# Fitting a nanobody to a bacterial prolyl isomerase

A tryptophan on a helix, in the company of tyrosines and phenylalanines, marks the binding site on the target, a bacterial peptidyl-prolyl cis-trans isomerase. Every structure and change in binding described here is computed, not measured.

Target sequence: MKINPAAKAAVGAKGGKEEEQHPRPKLALDAAFKKQRSGLEIYVERPGDGRKIEKGSKVTVHYEGWLADSFAPFDSSRAKRKPYTLEQGAGKVIAGWEEALAGVRQGTKLQIRIPAKLAYGPQGVPQMDIPPSANLIFKIEILKVEPPQDTPKNGRARVIA

Starting nanobody: EVQLVESGGGLVQPGGSLRLSCAASGFTFSTYWMSWVRQAPGKGLEWIGTIAPDGSTKYNPSLKSLVTISRDNSKNTLYLQMNSLRAEDTATYYCAAVDLSGFEILQALKWYWGQGTTVTVSS

Predicted structure:
């Protein structure tokens, strides 16, 4: 079971009595976020100009994550100095990430708000201090996009005449 | 095939106690995290608590004094002990299972759910 030690230390290091008091991360104003039909909210902080993410892409990111209600940090690839790599469309990451990254280009910085139903739902992950029904906030930077391994660009075979 | 079958529900008087069971098969029970979740009529799902493979527990703070979750790995069975039951505890109670071994934040989780057992608290 992995717990973000930076998030834990920040909460535990404060000498006061402020339980769950956490500094708000630097986020765009609520009005700047575009709400999707799913309830996912996306703000493009910086559009990238690189390779477009498509199904099967190998995507390497840096990210930082907070609980939306308390701004408690729960993970950071930057604090760990270890970028995270995923395969787009493989269903291995939470649904809010799968939706948010679709069609995004290398070099993009995103801020996203993920409702619990697109994250860890009513159970949460209490062992990792993600409570039930937690909405999540992420900042994500797309560092590298590698094309799908099995198929040429566009995923279509040419019809031979 | 993963199967989770809850039992032990029924009618109970206010102030009473009840123990629910969840029989599990189709996976290595001793390595899975197990949860109880309930849904009162017309309400959303409410998490009750989760028990880890090593027996450590985390509870919904609002229910913590009223419930105890335990497991018997030799019988592949999860239990929920409920005490001092009230009408608002009337609900369908579900057992759920997930493998969190090696879990890292961002990974999607596949929860397996039982069919539920209904508890009615009424005079």
């Amino acid at each position: 079971m992995k717990i973000n030690p930076a998030a834990k230390a920040a909460v535990g290091a404060k000498g006061g009595k402020e339980e769950e008091q956490h500094p708000r991360p630097k986020l765009a104003l609520d009005a700047a976020f575009k709400k999707q039909r799913s309830g996912l909210e996306i703000y493009v902080e910086r559009p990238g100009d690189g390779r477009k993410i498509e199904k099967g892409s190998k995507v390497t990111v840096h990210y930082e994550g907070w609980l939306a209600d308390s701004f408690a940090p729960f993970d950071s690839s930057r604090a760990k100095r270890k970028p995270y790599t995923l395969e787009q469309g493989a269903g291995k990451v939470i649904a809010g990430w799968e939706e948010a990254l679709a069609g995004v280009r290398q070099g993009t910085k995103l801020q996203i708000r993920i409702p619990a139903k697109l994250a860890y739902g009513p159970q949460g992950v209490p062992q990792m201090d993600i409570p039930p029904s937690a909405n999540l906030i992420f900042k994500i930077e797309i560092l590298k996009v590698e094309p799908p391994q099995d198929t040429p660009k566009n995923g279509r075979a040419r019809v031979i005449a | 095939e993963v199967q989770l079958v809850e039992s032990g529900g029924g009618l109970v008087q206010p102030g009473g106690s009840l123990r629910l069971s969840c029989a599990a098969s189709g996976f290595t029970f001793s390595t899975y995290w197990m949860s109880w979740v309930r849904q009162a009529p017309g309400k959303g799902l409410e998490w009750i608590g989760t028990i880890a493979p090593d027996g450590s527990t985390k509870y919904n703070p609002s229910l913590k004094s009223l419930v105890t979750i335990s497991r018997d790995n030799s019988k592949n069975t999860l239990y929920l002990q409920m005490n001092s039951l009230r009408a608002e505890d009337t609900a369908t109670y579900y057992c759920a299972a997930v493998d969190l071994s090696g879990f890292e934040i961002l990974q999607a989780l596949k929860w397996y759910w039982g069919q539920g057992t209904t508890v009615t608290v009424s005079s």

Numbering is sequential along each chain and follows no antibody scheme. In the starting model, the binder's CDR3 loop places L106 against that tryptophan, W97, and target Y63, Y84 and F138. The binder's framework, CDR1 and CDR2 meet a target loop that includes P122, Q123, P126 and Q127.

## W111K

Problem: Would exchanging the starting design for the W111K variant improve predicted binding?

Solution: No, it is a setback. Binder W111, in CDR3, rests against target Q123, and with lysine there the complex cannot be modelled reliably. A flexible, charged chain probably substitutes poorly for a broad ring lying against glutamine. W111 stays.

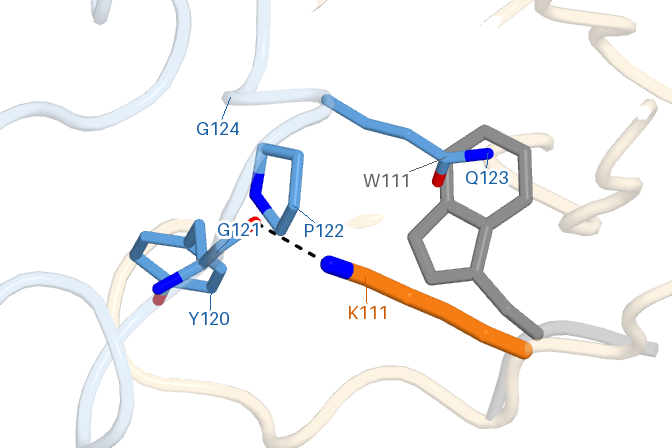
W111K near target Y120, P122 and Q123, with the old side chain gray, the new one orange and target residues blue. Only one of the repeated predictions is pictured each time, with dashes for its possible hydrogen bonds; the description keeps to bonds found in a majority of the models.

## W33F and A108L

Problem: Are W33F and A108L together likely to harm binding?

Solution: Yes, they are likely very harmful. Originally, binder W33 in CDR1 touches target Q127, while A108 in CDR3 contacts target V93 and shares a backbone hydrogen bond with K92. The variant has no dependable placement. Leucine may crowd that close backbone approach, but the smaller ring at 33 could also contribute. Neither is kept.

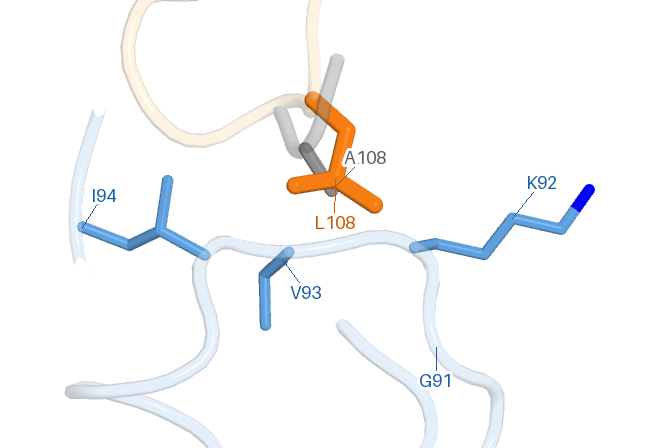
A108L beside target G91, K92, V93 and I94.

## F103W

Problem: Hypothetically, would F103W make binding worse or better?

Solution: Better, according to the prediction. At this CDR3 position, both rings lie against target Y120, V125 and M128. The larger tryptophan plausibly covers this mostly nonpolar patch more fully, outweighing a lost hydrogen bond from the backbone of binder Q107 to target Y120. F103W is carried forward.

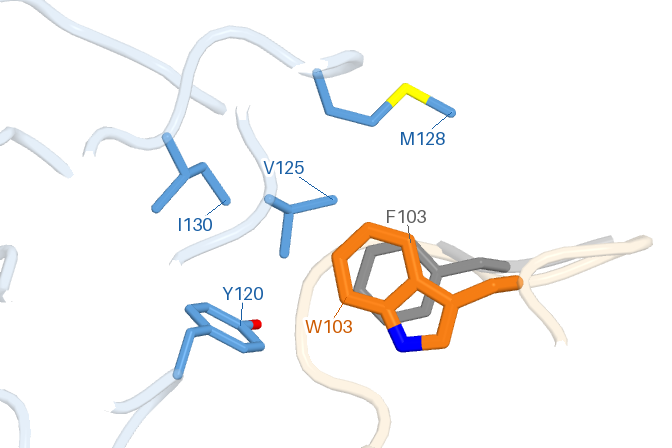
F103W among target Y120, V125, M128 and I130.

## W103F and I105Y

Problem: Is the variant with W103F and I105Y a poorer binder than the best design so far?

Solution: Yes, it is predicted to be poorer. The binder shifts, and its F103 only grazes target M128. Binder I105 sits against target F74, D75 and I130, whereas Y105 meets Y84. Binder L106 trades target Y63 and Y84 for M128, although Q107 gains a backbone hydrogen bond with target I94. Undoing F103W probably costs something by itself, so tyrosine's share is uncertain. Both replacements are dropped.

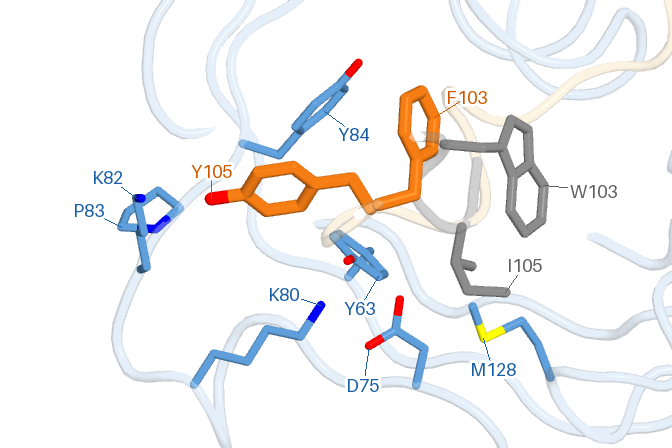
I105Y and W103F with target Y63, D75, Y84 and M128.

## A108D

Problem: Would you keep the A108D variant or drop it?

Solution: Drop it; predicted binding suffers. Aspartate preserves the backbone hydrogen bond with target K92 but leans on I94 instead of V93. Binder K58 also gains a hydrogen bond to the backbone of target P126. The likely difficulty is fitting a larger, charged group beside nonpolar side chains.

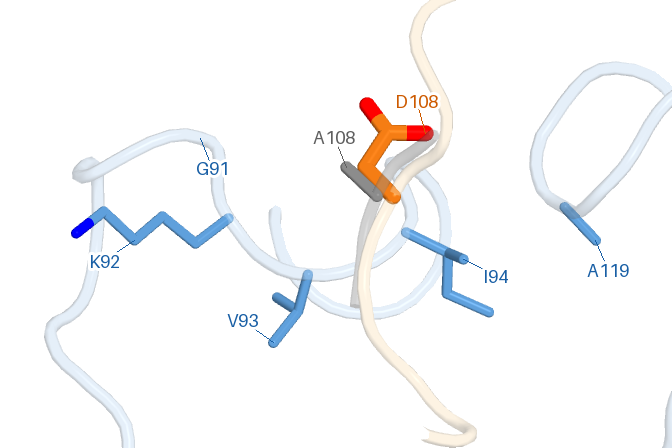
A108D near target K92, V93 and I94.

## L106P

Problem: For binding to the target, is L106P an upgrade or a downgrade?

Solution: Neither; it is modelled as a sideways move. Proline retains target Y84, W97 and the backbone hydrogen bond with I94, and adds V93. It gives up Y63, F138 and the hydrogen bond to Y120. Neighboring binder I105 may compensate, now touching target F138 and bonding to Y63 through its backbone. A compact nonpolar ring seems acceptable in this pocket, but L106 stays.

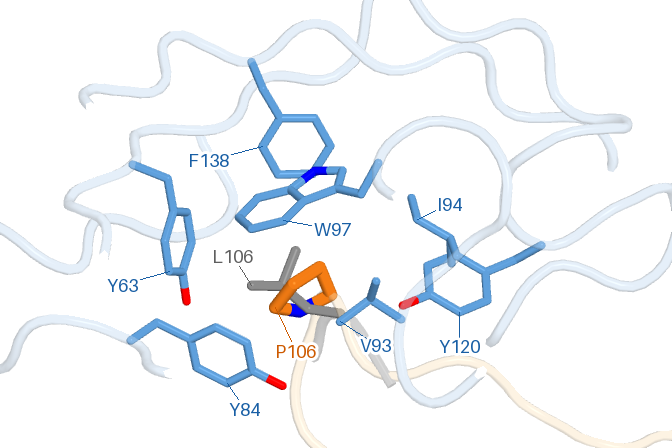
L106P among target Y63, Y84, V93, I94, W97 and F138.

## I105Y and W111Y

Problem: Would adopting I105Y and W111Y improve on the best design so far?

Solution: No, a major setback is predicted. Binder I105 normally meets target F74, D75 and I130, and binder W111 meets target Q123. With both tyrosines, no trustworthy arrangement emerges. One may be too bulky and the other may cover too little, but their effects cannot be separated. Neither is adopted.

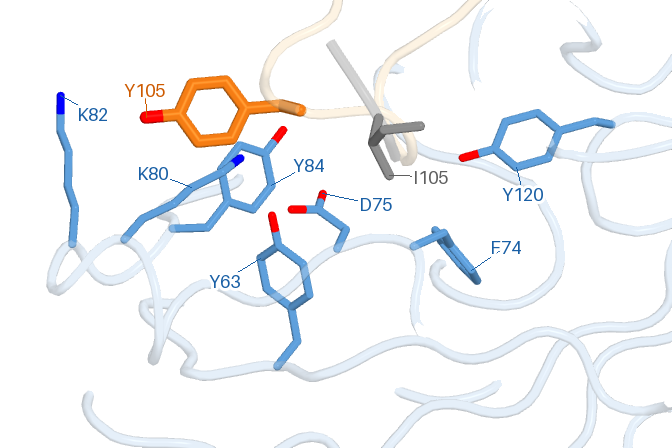
I105Y near target Y63, F74, D75 and Y84.

## S56T

Problem: Is S56T likely to be harmful to binding?

Solution: No, it is likely neutral. Neither serine nor threonine at this CDR2 position makes lasting contact with the target, so the added methyl group presumably has little to act on. S56 remains.

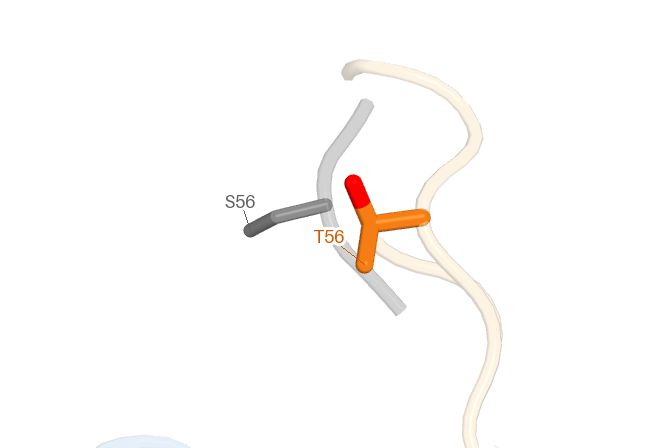
S56T, with no target residue close enough to be drawn.

## L106D

Problem: Would L106D be expected to make this binder worse or better?

Solution: Much worse, by prediction. Leucine nestles among target Y63, Y84, W97 and F138, while the aspartate variant cannot be placed with confidence. Burying a carboxylate among aromatic rings means stripping away its water with little in return. That would explain why the pocket tolerates proline but not aspartate. L106 is retained.

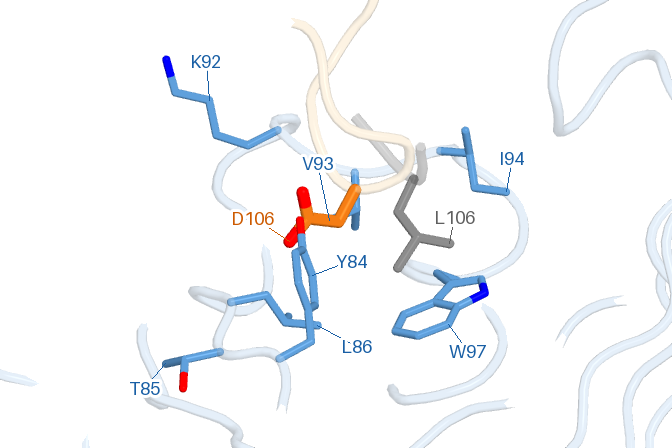
L106D laid onto the earlier design's pose, near target Y84, V93, I94 and W97.

## S35E and W103R

Problem: Does the variant with S35E and W103R bind more poorly than the best design so far?

Solution: Yes, its computed binding is far poorer. Binder S35 in CDR1 only brushes target Q123, and binder W103 covers target Y120, V125 and M128. The variant yields no reliable complex. Glutamate may crowd the interface, or arginine may suit the nonpolar patch badly, but neither is tested alone. Both are discarded.

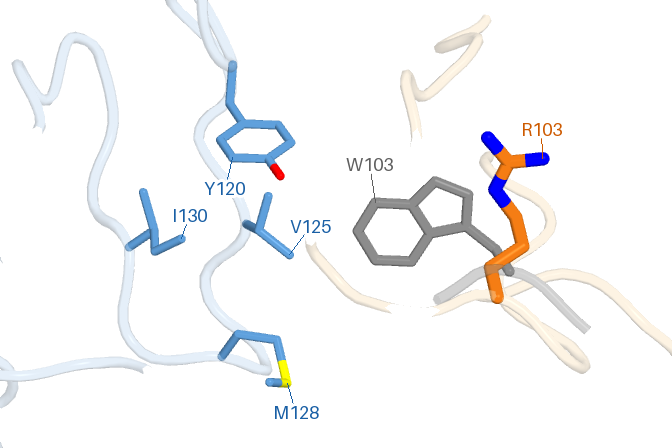
W103R beside target Y120, V125, M128 and I130.

## A108M

Problem: Should the A108M variant be kept or dropped?

Solution: Dropped; binding is expected to weaken. Like alanine, methionine touches target V93 and forms the backbone hydrogen bond with K92, so the contacts do not explain the loss. Taken with A108D, it suggests that this position prefers a small side chain, even when charge is not at issue.

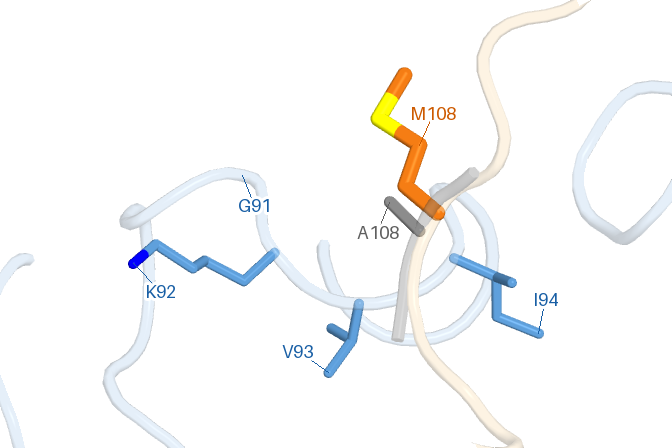
A108M beside target G91, K92, V93 and I94.

## W33Y and T50D

Problem: Is the variant with W33Y and T50D an upgrade or a downgrade?

Solution: Neither; predicted binding is about the same. Binder Y33 keeps tryptophan's contact with target Q127. In CDR2, T50 only skims target P126 and Q127, whereas D50 hydrogen-bonds to Q127. Binder K58 also reaches that glutamine. The new bond may merely repay the cost of drawing aspartate out of water. The pair is not carried forward.

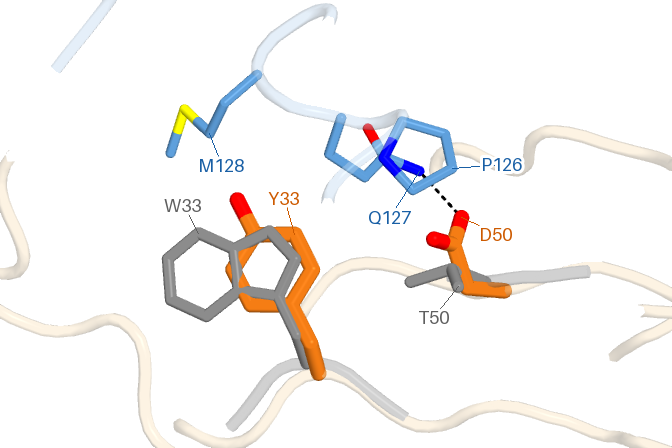
T50D and W33Y near target P126, Q127 and M128.

## I105T

Problem: Would switching to the I105T variant improve binding?

Solution: No, it is a large predicted setback. Threonine touches target D75 and hydrogen-bonds to it, but loses isoleucine's contacts with F74 and I130. Nonpolar reach appears to be worth much more here than an added polar bond. I105 stays.

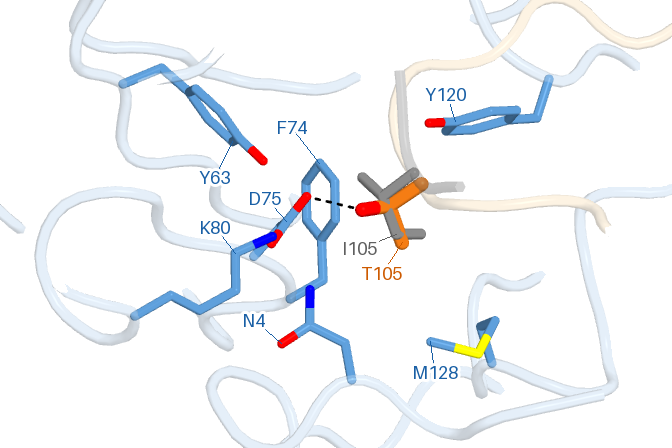
I105T near target Y63, F74, D75 and M128.

## K58L and W103L

Problem: Are K58L and W103L together likely to hurt binding?

Solution: Yes, the predicted harm is severe. Binder K58 in CDR2 lies against target P126, but L58 meets I3, K8 and V11. Binder W33 also picks up target M1, K2 and I3, suggesting a rearranged complex involving the target's N-terminus. Of tryptophan's target partners, binder L103 keeps only M128. Lost aromatic coverage may matter, though neither replacement is isolated. Both are set aside.

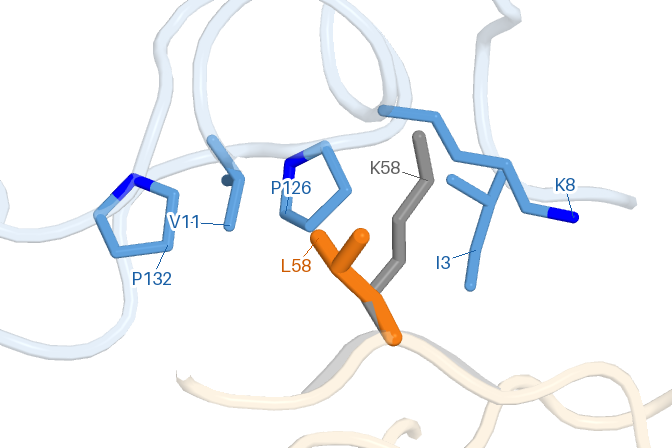
K58L, with the old binder laid onto the new pose, and target I3, K8, V11 and P126.

## W33Y and K58F

Problem: Hypothetically, would W33Y with K58F make binding worse or better?

Solution: Better, in the model. Binder Y33 still rests on target Q127, while F58 spans target P126 and Q127 where lysine meets only P126. Aromatic faces often sit well against proline rings and glutamine amides. The neutral result for W33Y with T50D hints that F58 matters, but the gain can only be assigned to the pair. Both are carried forward.

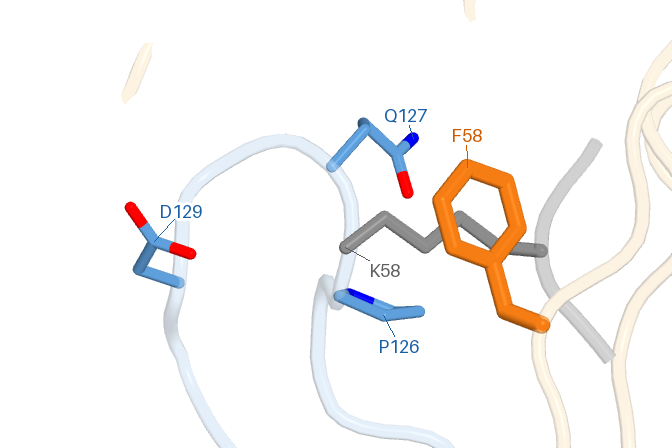
K58F beside target P126, Q127 and D129.

## Y33W and I105P

Problem: Is the variant with Y33W and I105P a poorer binder than the best design so far?

Solution: Yes, it is predicted to be far poorer. Either ring at binder position 33 contacts target Q127. Binder P105 touches target D75 and M128 but loses F74 and I130. That loss echoes I105T and makes proline a plausible cause, although Y33W may contribute. Y33 and I105 remain.

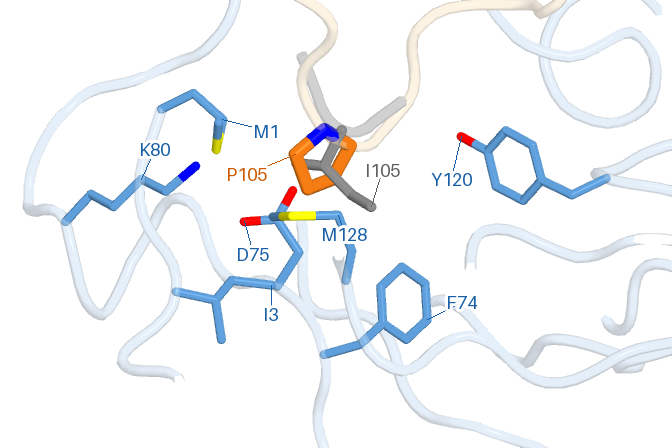
I105P near target F74, D75, Y120 and M128.

## Q107F

Problem: Would you keep the Q107F variant or drop it?

Solution: Keep it; predicted binding improves. Binder Q107 in CDR3 makes only glancing contact with target K92, V93, I94 and Y120. Phenylalanine settles against K92, probably using the hydrocarbon stretch of the lysine as a nonpolar surface.

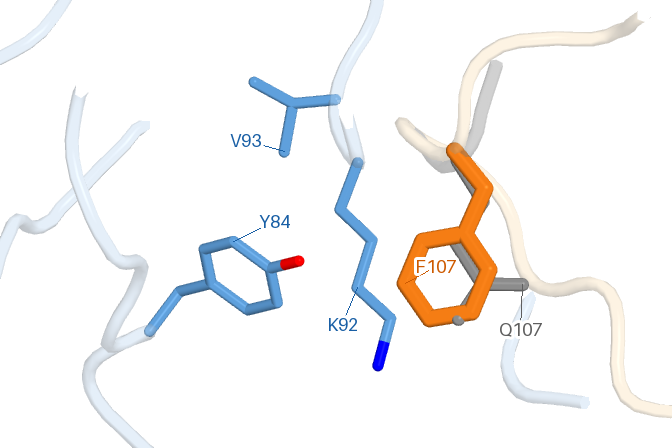
Q107F near target Y84, K92 and V93.

## The design with W33Y, K58F, F103W and Q107F

The best design overall carries these four replacements. It is predicted to bind far better than the starting nanobody, and its interface is modelled with confidence.

Final sequence: EVQLVESGGGLVQPGGSLRLSCAASGFTFSTYYMSWVRQAPGKGLEWIGTIAPDGSTFYNPSLKSLVTISRDNSKNTLYLQMNSLRAEDTATYYCAAVDLSGWEILFALKWYWGQGTTVTVSS

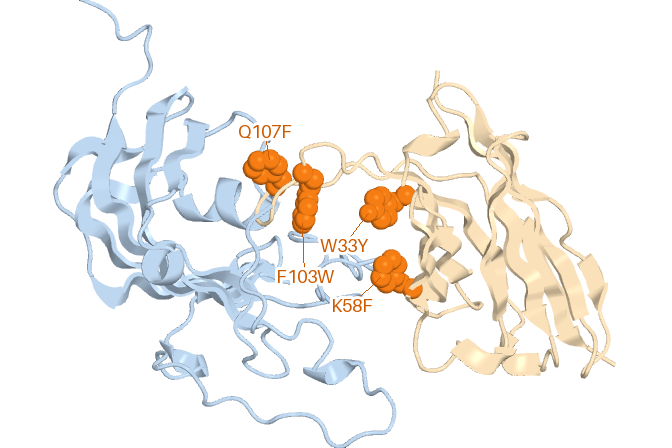
The whole final complex, with the target pale blue, the binder pale orange and side chains that differ from the start as orange spheres.

## What this target wants from a binder

The predictions favor a largely nonpolar CDR3 at the aromatic pocket. Binder position 106 takes leucine or proline against target Y84 and W97. Position 105 does best with isoleucine reaching target F74 and I130, and 103 with tryptophan over target Y120, V125 and M128. Phenylalanine suits 107 beside target K92, while a small alanine suits 108. The backbones of binder 106 and 108 hydrogen-bond with target I94 and K92, respectively.

Along the target's P122 to Q127 stretch, the predictions favor aromatic binder residues: Y33 and F58 together around target P126 and Q127, and W111 on target Q123. Framework residues V37, L45, W47 and W113 also contact this loop, though no variant tests them.

The changes to avoid, on these predictions, are aspartate at binder position 106, lysine at 111, larger side chains at 108, a smaller ring at 103, and trading the nonpolar reach of I105 for a hydrogen bond.